# Shaping a minibinder against a GFA family protein

The target is a GFA family protein from Pseudomonadota: MPNENGGSGGCLCGGVHYRVDGRLADVGACHCGQCRKTTGHYFAATSCDRSALTFEADETLAWYQSSAGARRGFCSRCGASLFWERNDSGKIDILAGTLDQPTGLKMTNHIYVDDKGDYYDITDGLPQYGQYR

The starting design is a helical minibinder of 76 residues: GPPGNYSREDFERILERMQELAREMDIQIGPELNQFQNDMDETDDPEEQQRIIRAALRSLEDLEREYEERLREAQQ

Modelled complex:
Amino acid sequence: MPNENGGSGGCLCGGVHYRVDGRLADVGACHCGQCRKTTGHYFAATSCDRSALTFEADETLAWYQSSAGARRGFCSRCGASLFWERNDSGKIDILAGTLDQPTGLKMTNHIYVDDKGDYYDITDGLPQYGQYR
Amino acid sequence: GPPGNYSREDFERILERMQELAREMDIQIGPELNQFQNDMDETDDPEEQQRIIRAALRSLEDLEREYEERLREAQQ
């Protein structure tokens, strides 16, 4: 069941600190090459309406346009990967590891497992998709 | 009301074409494709479905334009 109440989180150094006032989706894991390169592993993220996300600190928030249609948010000071956002979608993905615990969230699936790093196995029994769902 | 212009089959073809172009250009757009699919799966509202399909079509048109630009540059 998705988290209907939201939460807060941020990067390691405190330069980015956010709050979500609203629903957070179940966590999905993306193993694609971009996700691997930007996080150093795979991208495990919840999602919310962009209008539900506000910043209590954003002085070190930076963005990289990782494709023509999407950008990735990170802390320019400590390097924490935080967000993925499709241009003009009205939604934003948030790396679940940046949320303050307890999150009330569960991982529910894996996508792009065809591109998964070769140094681990997925053993959680969750649905796996070779590419997108 | 009148039906929308696009079917679910049209949507699937748009996403497949986007993936084909991305492969041809050696770029990864997996998260974008997945979000379009999730958005379609989360609604039964025909008007919202048409908005999602039109957004995917605009993304496809952007990719086609980028592909054409790369072809022109390779010819010069």

The site on the target combines a largely nonpolar patch (Cys30, Cys32, Cys35, Phe43 and Trp84), the positively charged Arg86 and Lys91, and a tail ending in Gln131, Tyr132 and Arg133. The binder lays helix 2 across this surface, while helix 1 meets target Tyr112 and the tail, and the loop between these helices meets target Gly33 and Gln34.

Every structure and binding outcome here is a computational prediction, not a measurement. Each step makes substitutions in the working design, meaning the best design so far.

## 1. E16R

Problem: If we make E16R, do we lose affinity?

Solution: No, predicted affinity is kept. Binder Glu16, on helix 1, only grazes target Tyr132, and arginine does the same. The position seems too peripheral for a charge reversal to matter. With nothing gained, we keep Glu16.

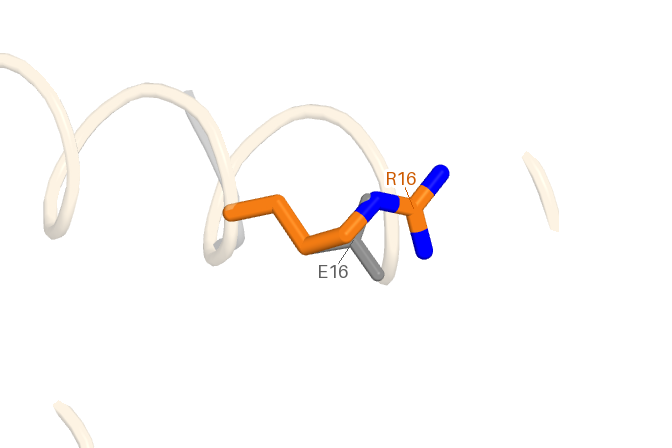
E16R is shown with the old side chain in gray and the new in orange; target residues are blue in close-ups, but none is near enough to appear here. Only one of the repeated predictions is pictured each time, with dashes for its possible hydrogen bonds; the discussion ignores those that don't recur across predictions.

## 2. P31W, N34V, N38E, D39Y

Problem: Is the variant with P31W, N34V, N38E and D39Y worth pursuing for binding?

Solution: No, it is predicted to bind worse. In the working design, Pro31 rests against target Cys32 and Trp84, Asn34 and Asn38 hydrogen-bond to target Arg133, and Asp39 forms salt bridges with target Arg86 and Lys91. The variant cannot be placed reliably on the target. Added bulk and lost polar partners are both plausible causes, but we cannot separate them.

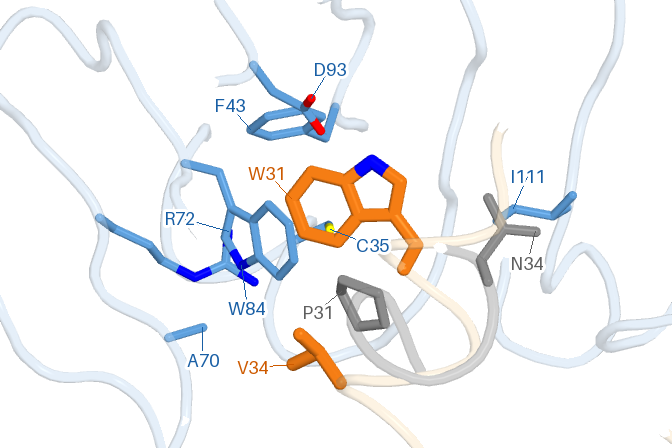
P31W and N34V are shown with target residues including Cys35, Phe43, Trp84 and Ile111.

## 3. Q28D, Q37E, D41A, A55D

Problem: What verdict would you give Q28D, Q37E, D41A and A55D for binding the target?

Solution: Unfavourable; predicted binding goes down. Binder Gln28 ordinarily hydrogen-bonds to the backbone of target Gly33 and Gln34. Binder Gln37 bonds to the backbone of target Arg133, whose charge binder Asp41 pairs with, while Ala55 on helix 3 has no lasting contact. Swapping amides for carboxylates removes hydrogen-bond donors, which may contribute, although the variant's position is too uncertain to tell.

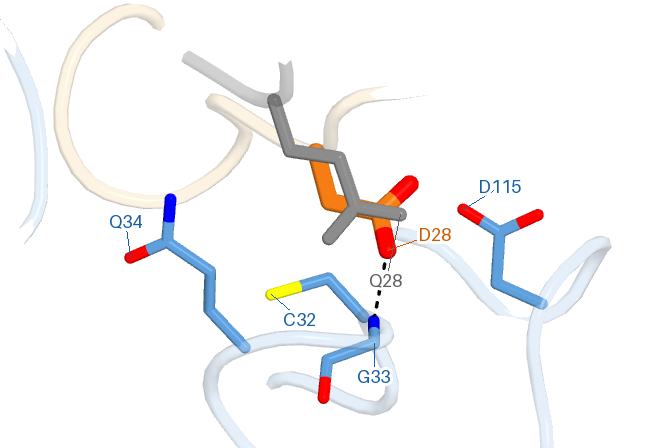
Q28D is shown with target Cys32, Gly33, Gln34 and Asp115.

## 4. R23Q, E32K, Q35Y, F36K

Problem: We need a binder at least as good as the working design. Does the variant with R23Q, E32K, Q35Y and F36K clear that bar?

Solution: No, it is predicted to fall short. Binder Arg23 hardly reaches the target, but Glu32, Gln35 and Phe36 on helix 2 all lie against target Arg86. Lysines beside that arginine could be repelled. This remains an inference, since the substitutions come together and yield no dependable complex.

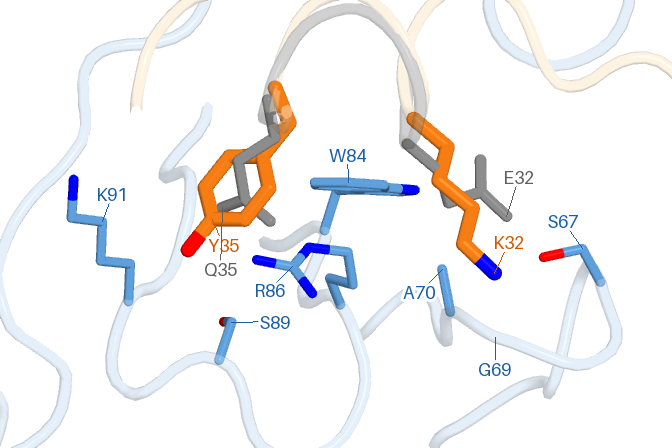
E32K and Q35Y are overlaid on the earlier design's pose, near target Ser67, Trp84, Arg86 and Lys91.

## 5. G30A

Problem: If we make G30A, do we lose affinity?

Solution: No, computed affinity holds about level. Binder Gly30 only brushes target Tyr112 and Tyr132, whereas alanine, with its methyl group, settles against target Cys32 and Tyr112. Meanwhile, binder Gln28 loses its hold on target Gly33, and binder Pro31 leaves target Cys32. Gains and losses appear to cancel, and Gly30 stays.

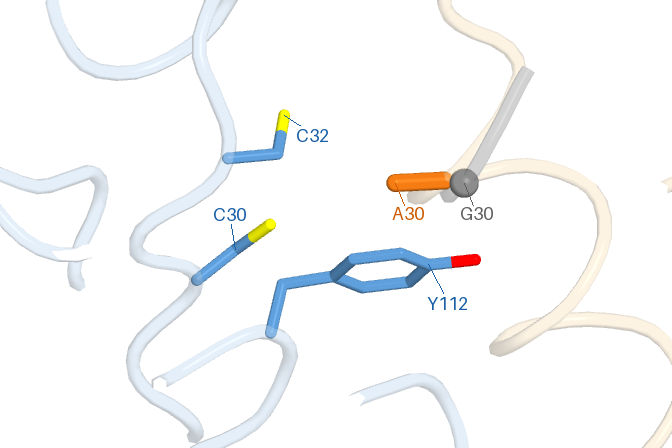
G30A is shown with target Cys30, Cys32 and Tyr112.

## 6. Q35S

Problem: Is the Q35S variant worth pursuing for binding?

Solution: Yes, it is predicted to bind far better. Binder Gln35 lies against target Trp84 and Arg86 and hydrogen-bonds to the arginine. Serine keeps these interactions and adds a bond from its own backbone to Arg86, although binder Glu32 no longer touches that residue. A short polar side chain plausibly lets the helix sit more snugly while still offering a hydrogen-bond partner. Ser35 enters the working design.

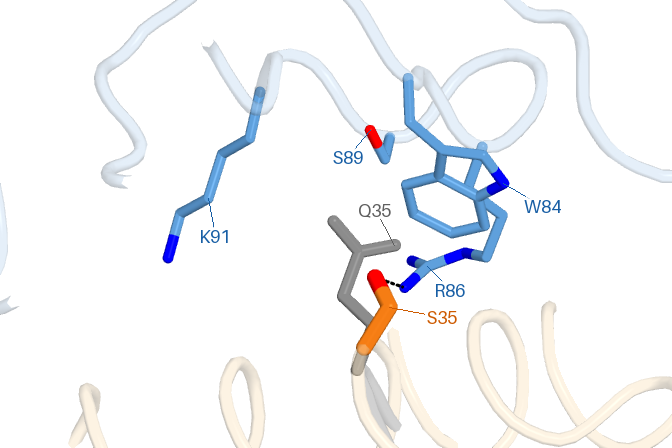
Q35S is shown with target Trp84, Arg86, Ser89 and Lys91.

## 7. D39Y

Problem: What verdict would you give D39Y for binding the target?

Solution: Unfavourable; predicted binding drops sharply. The carboxylate of binder Asp39 pairs with both Arg86 and Lys91 of the target. With a bulky, neutral tyrosine there, no convincing bound arrangement emerges. Because this substitution comes alone, it suggests that a compact negative charge suits this basic patch.

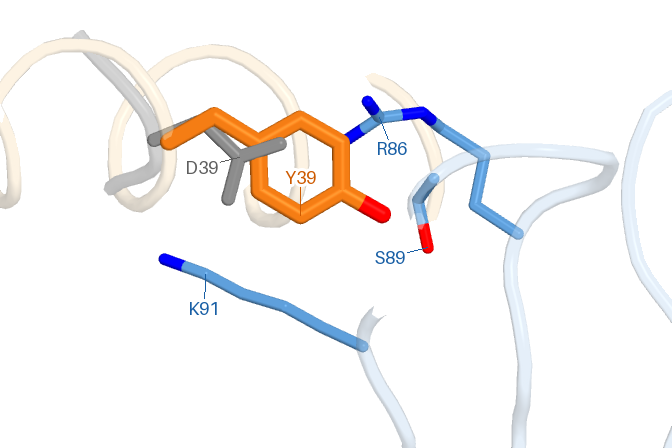
D39Y is overlaid on the earlier design's pose, near target Arg86, Ser89 and Lys91.

## 8. L15D, Q28Y, E32N, E42D

Problem: Does the variant with L15D, Q28Y, E32N and E42D at least match the working design?

Solution: No, its predicted binding falls far short. Beforehand, binder Leu15 leans on target Tyr132, and binder Gln28 bonds to target Gln34. Binder Glu32 hydrogen-bonds to target Ser67, and binder Glu42 pairs with target Lys91. A charge replacing leucine, a ring in the loop or shorter polar side chains could each do harm; without a trustworthy pose, we cannot say which does.

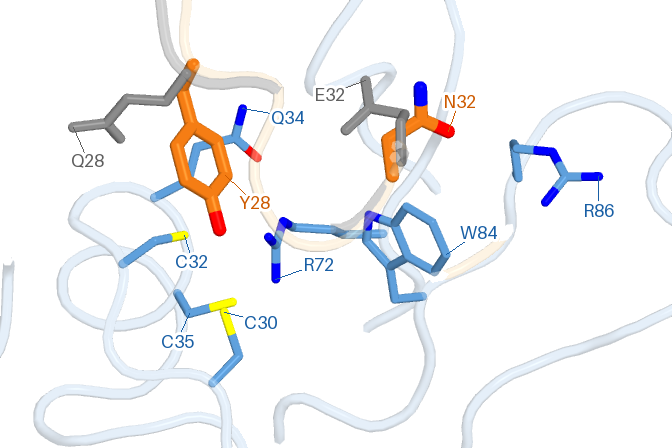
Q28Y and E32N are overlaid on the earlier design's pose, near target Cys32, Gln34, Trp84 and Arg86.

## 9. Q19L, Q37E, D39K, E42Q

Problem: If we make Q19L, Q37E, D39K and E42Q, do we lose affinity?

Solution: Yes, predicted affinity falls steeply. Leucine cannot reproduce the hydrogen bonds from binder Gln19 to target Tyr112 and Gln131, while binder Gln37 by now only skims the target's tail. D39K and E42Q remove the acids facing target Arg86 and Lys91 and introduce a like charge. Harm from this would agree with step 7, but no substitution is isolated and the new contacts are unresolved.

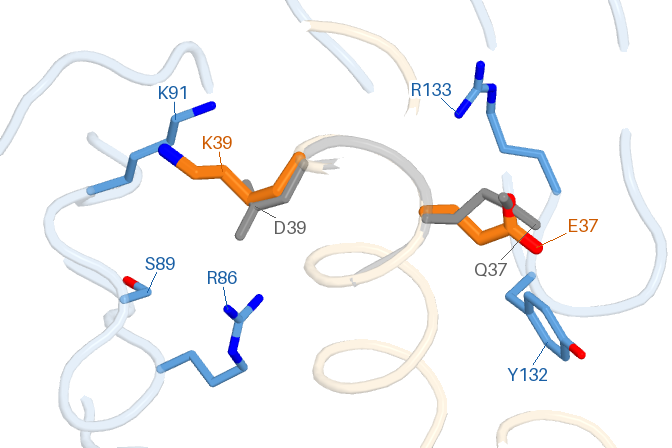
Q37E and D39K are overlaid on the earlier design's pose, near target Arg86, Lys91, Tyr132 and Arg133.

## 10. S35A

Problem: Is the S35A variant worth pursuing for binding?

Solution: No, it is expected to bind worse. Alanine still touches target Trp84 but gives up the packing and hydrogen bonds that binder Ser35 makes with target Arg86. The side chains differ only by a hydroxyl, so small size alone does not seem to explain serine's advantage.

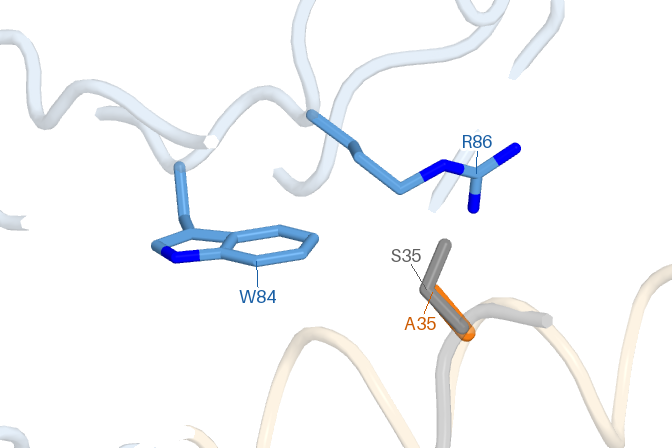
S35A is shown with target Trp84 and Arg86.

## 11. S35H

Problem: What verdict would you give S35H for binding the target?

Solution: Unfavourable; modelled binding goes down a long way. Like serine, histidine contacts target Trp84 and hydrogen-bonds to target Arg86. It even reaches target Lys91, and binder Glu32 picks up target Gly69. However, the bond from the binder's backbone to Arg86 is missing, as it is with glutamine. Larger side chains may keep the helix from seating well, whatever extra surface they touch.

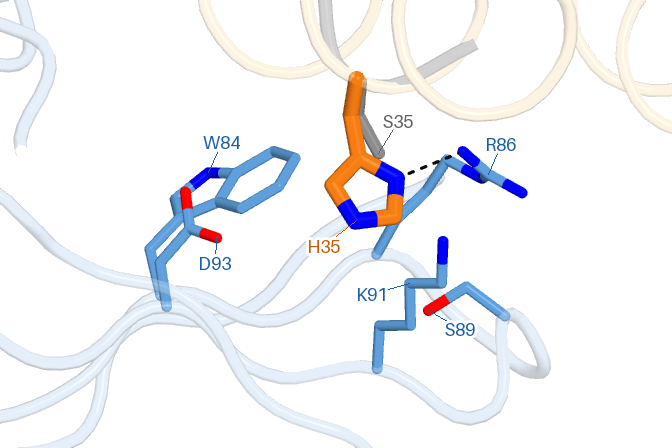
S35H is shown with target Trp84, Arg86, Ser89, Lys91 and Asp93.

## 12. F36Y

Problem: We need a binder at least as good as the working design. Does F36Y clear that bar?

Solution: Yes, it roughly matches it in predicted binding. Either ring rests against target Arg86, a contact that generally suits aromatic side chains, and tyrosine's hydroxyl finds no new partner. The binder keeps Phe36.

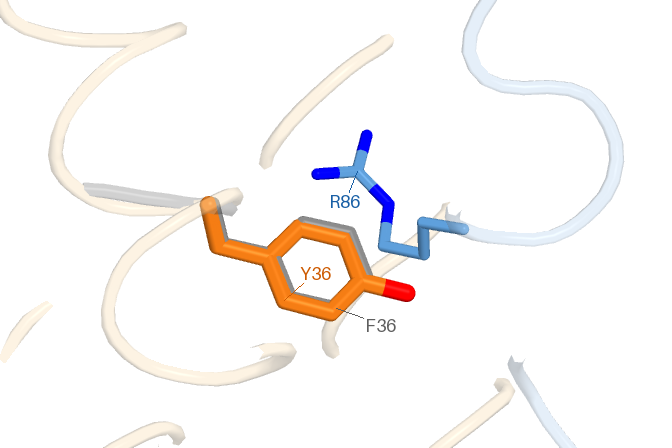
F36Y is shown with target Arg86.

## 13. P31A

Problem: If we make P31A, do we lose affinity?

Solution: Yes, computed affinity falls greatly. Binder Pro31 touches target Cys32 and Trp84, and alanine retains only Trp84. Elsewhere, binder Leu15 leaves target Tyr132, binder Gln19 loses its bond to target Tyr112, and binder Ser35 loses its backbone bond to target Arg86. A smaller side chain here may underfill the nonpolar patch and loosen the wider interface.

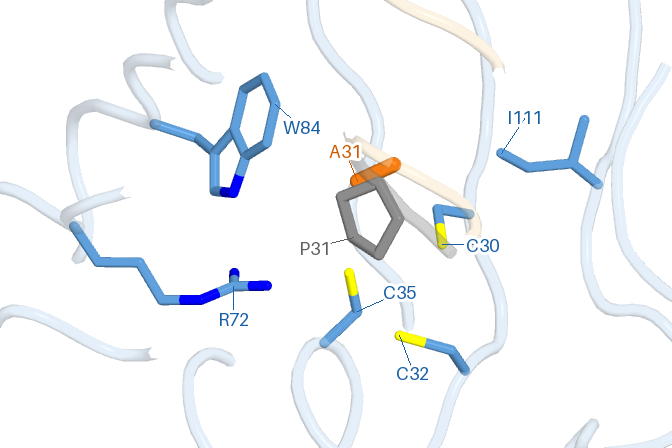
P31A is shown with target residues including Cys30, Cys32, Cys35 and Trp84.

## 14. P31L

Problem: Is the P31L variant worth pursuing for binding?

Solution: Yes, it is predicted to bind better. Leucine gives up proline's contact with target Cys32 but keeps Trp84 and extends to Cys30, Cys35 and Phe43. Binder Glu32 also gains contact with target Gly69. The order of alanine, then proline, then leucine suggests that filling this hydrophobic patch more completely helps. Leu31 joins Ser35 in the working design.

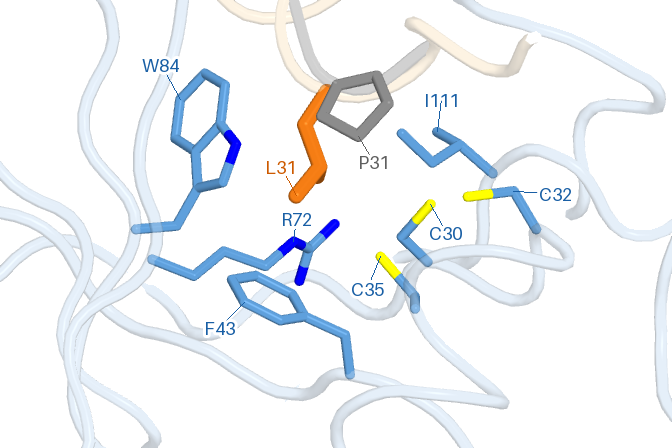
P31L is shown with target residues including Cys30, Cys35, Phe43 and Trp84.

## 15. L31W, E32L, S35F, N38K

Problem: What verdict would you give L31W, E32L, S35F and N38K for binding the target?

Solution: Unfavourable; predicted binding is much weaker. The substitutions remove the side chains that hydrogen-bond to target Ser67, Arg86 and Arg133, and put large rings where binder Leu31 and Ser35 meet target Trp84. The variant has no reliable placement. Crowding at binder position 35 would fit step 11, and tryptophan may be too large at position 31, though here, as in step 2, it is not tested alone.

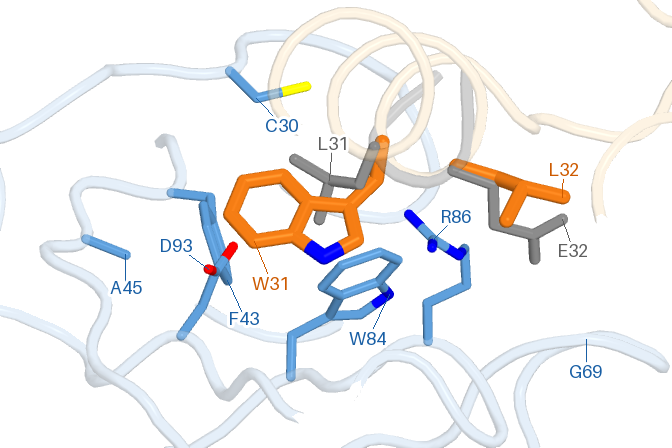
L31W and E32L are overlaid on the earlier design's pose, near target Cys30, Phe43, Trp84 and Arg86.

## 16. Q19E, Q28N, N34Q, Q37M

Problem: Is the variant with Q19E, Q28N, N34Q and Q37M at least as good as the working design?

Solution: Yes, and it surpasses it in predicted binding. Binder Asn34 at this stage touches only target Ile111; the longer glutamine also reaches target Tyr132 and Arg133, bonding to the latter's backbone. Binder Met37 lies against target Tyr132, which Gln37 merely skims.

Binder Glu19 loses the bond to target Tyr112 but keeps the one to Gln131, and rests against both Gln131 and Tyr132. Binder Asn28 trades a bond to target Gly33 for contact with target Cys32, while still holding target Gln34. Closer packing around the target's tail may explain the gain, but the credit belongs to the group, and all four substitutions are carried forward.

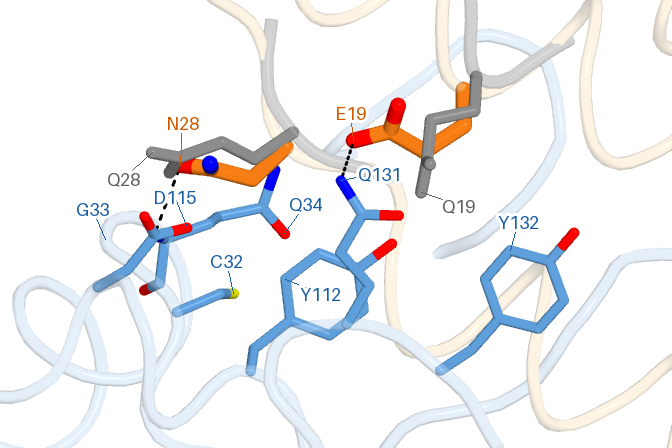
Q28N and Q19E are shown with target residues including Cys32, Gly33, Gln34, Tyr112, Gln131 and Tyr132.

## What this target wants

The best design overall carries Q19E, Q28N, P31L, N34Q, Q35S and Q37M. It is predicted to bind far better than the starting design, and its interface is modelled with confidence.

Its sequence is: GPPGNYSREDFERILERMEELAREMDINIGLELQSFMNDMDETDDPEEQQRIIRAALRSLEDLEREYEERLREAQQ

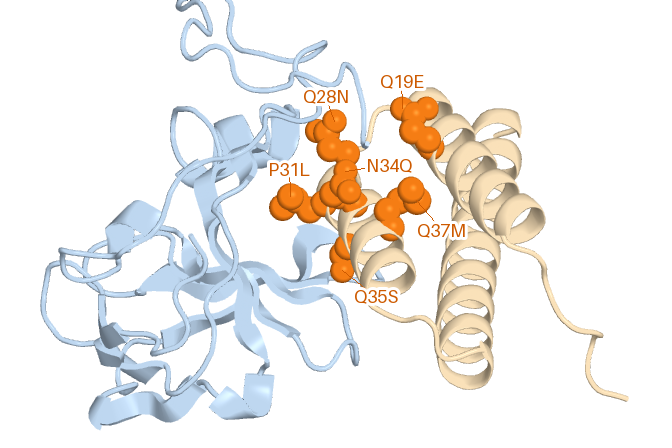
The whole final complex is shown with the target in pale blue, the binder in pale orange and side chains that differ from the start as orange spheres.

The clearest preferences lie on binder helix 2. At position 31, the predictions favour a medium-sized hydrophobic side chain, leucine, against target Cys30, Cys35, Phe43 and Trp84. At position 35, they favour serine, which is both small and able to hydrogen-bond to target Arg86. At position 39, they favour keeping aspartate opposite target Arg86 and Lys91. An aromatic ring at position 36 serves about equally as phenylalanine or tyrosine.

Other preferences are less certain, because they rest on grouped substitutions or on contacts alone. The favoured design keeps Glu32 by target Ser67 and Glu42 by target Lys91. It surrounds target Tyr132 with the nonpolar Leu15, Leu33 and Met37, uses its Glu19 and Gln34 to hydrogen-bond to the target's tail, and holds target Gln34 with Asn28.

The predictions argue against shrinking binder position 31 to alanine, enlarging Ser35 or removing its hydroxyl, and giving up the acid at position 39. More tentatively, they discourage tryptophan at position 31 and positive charges facing target Arg86 and Lys91.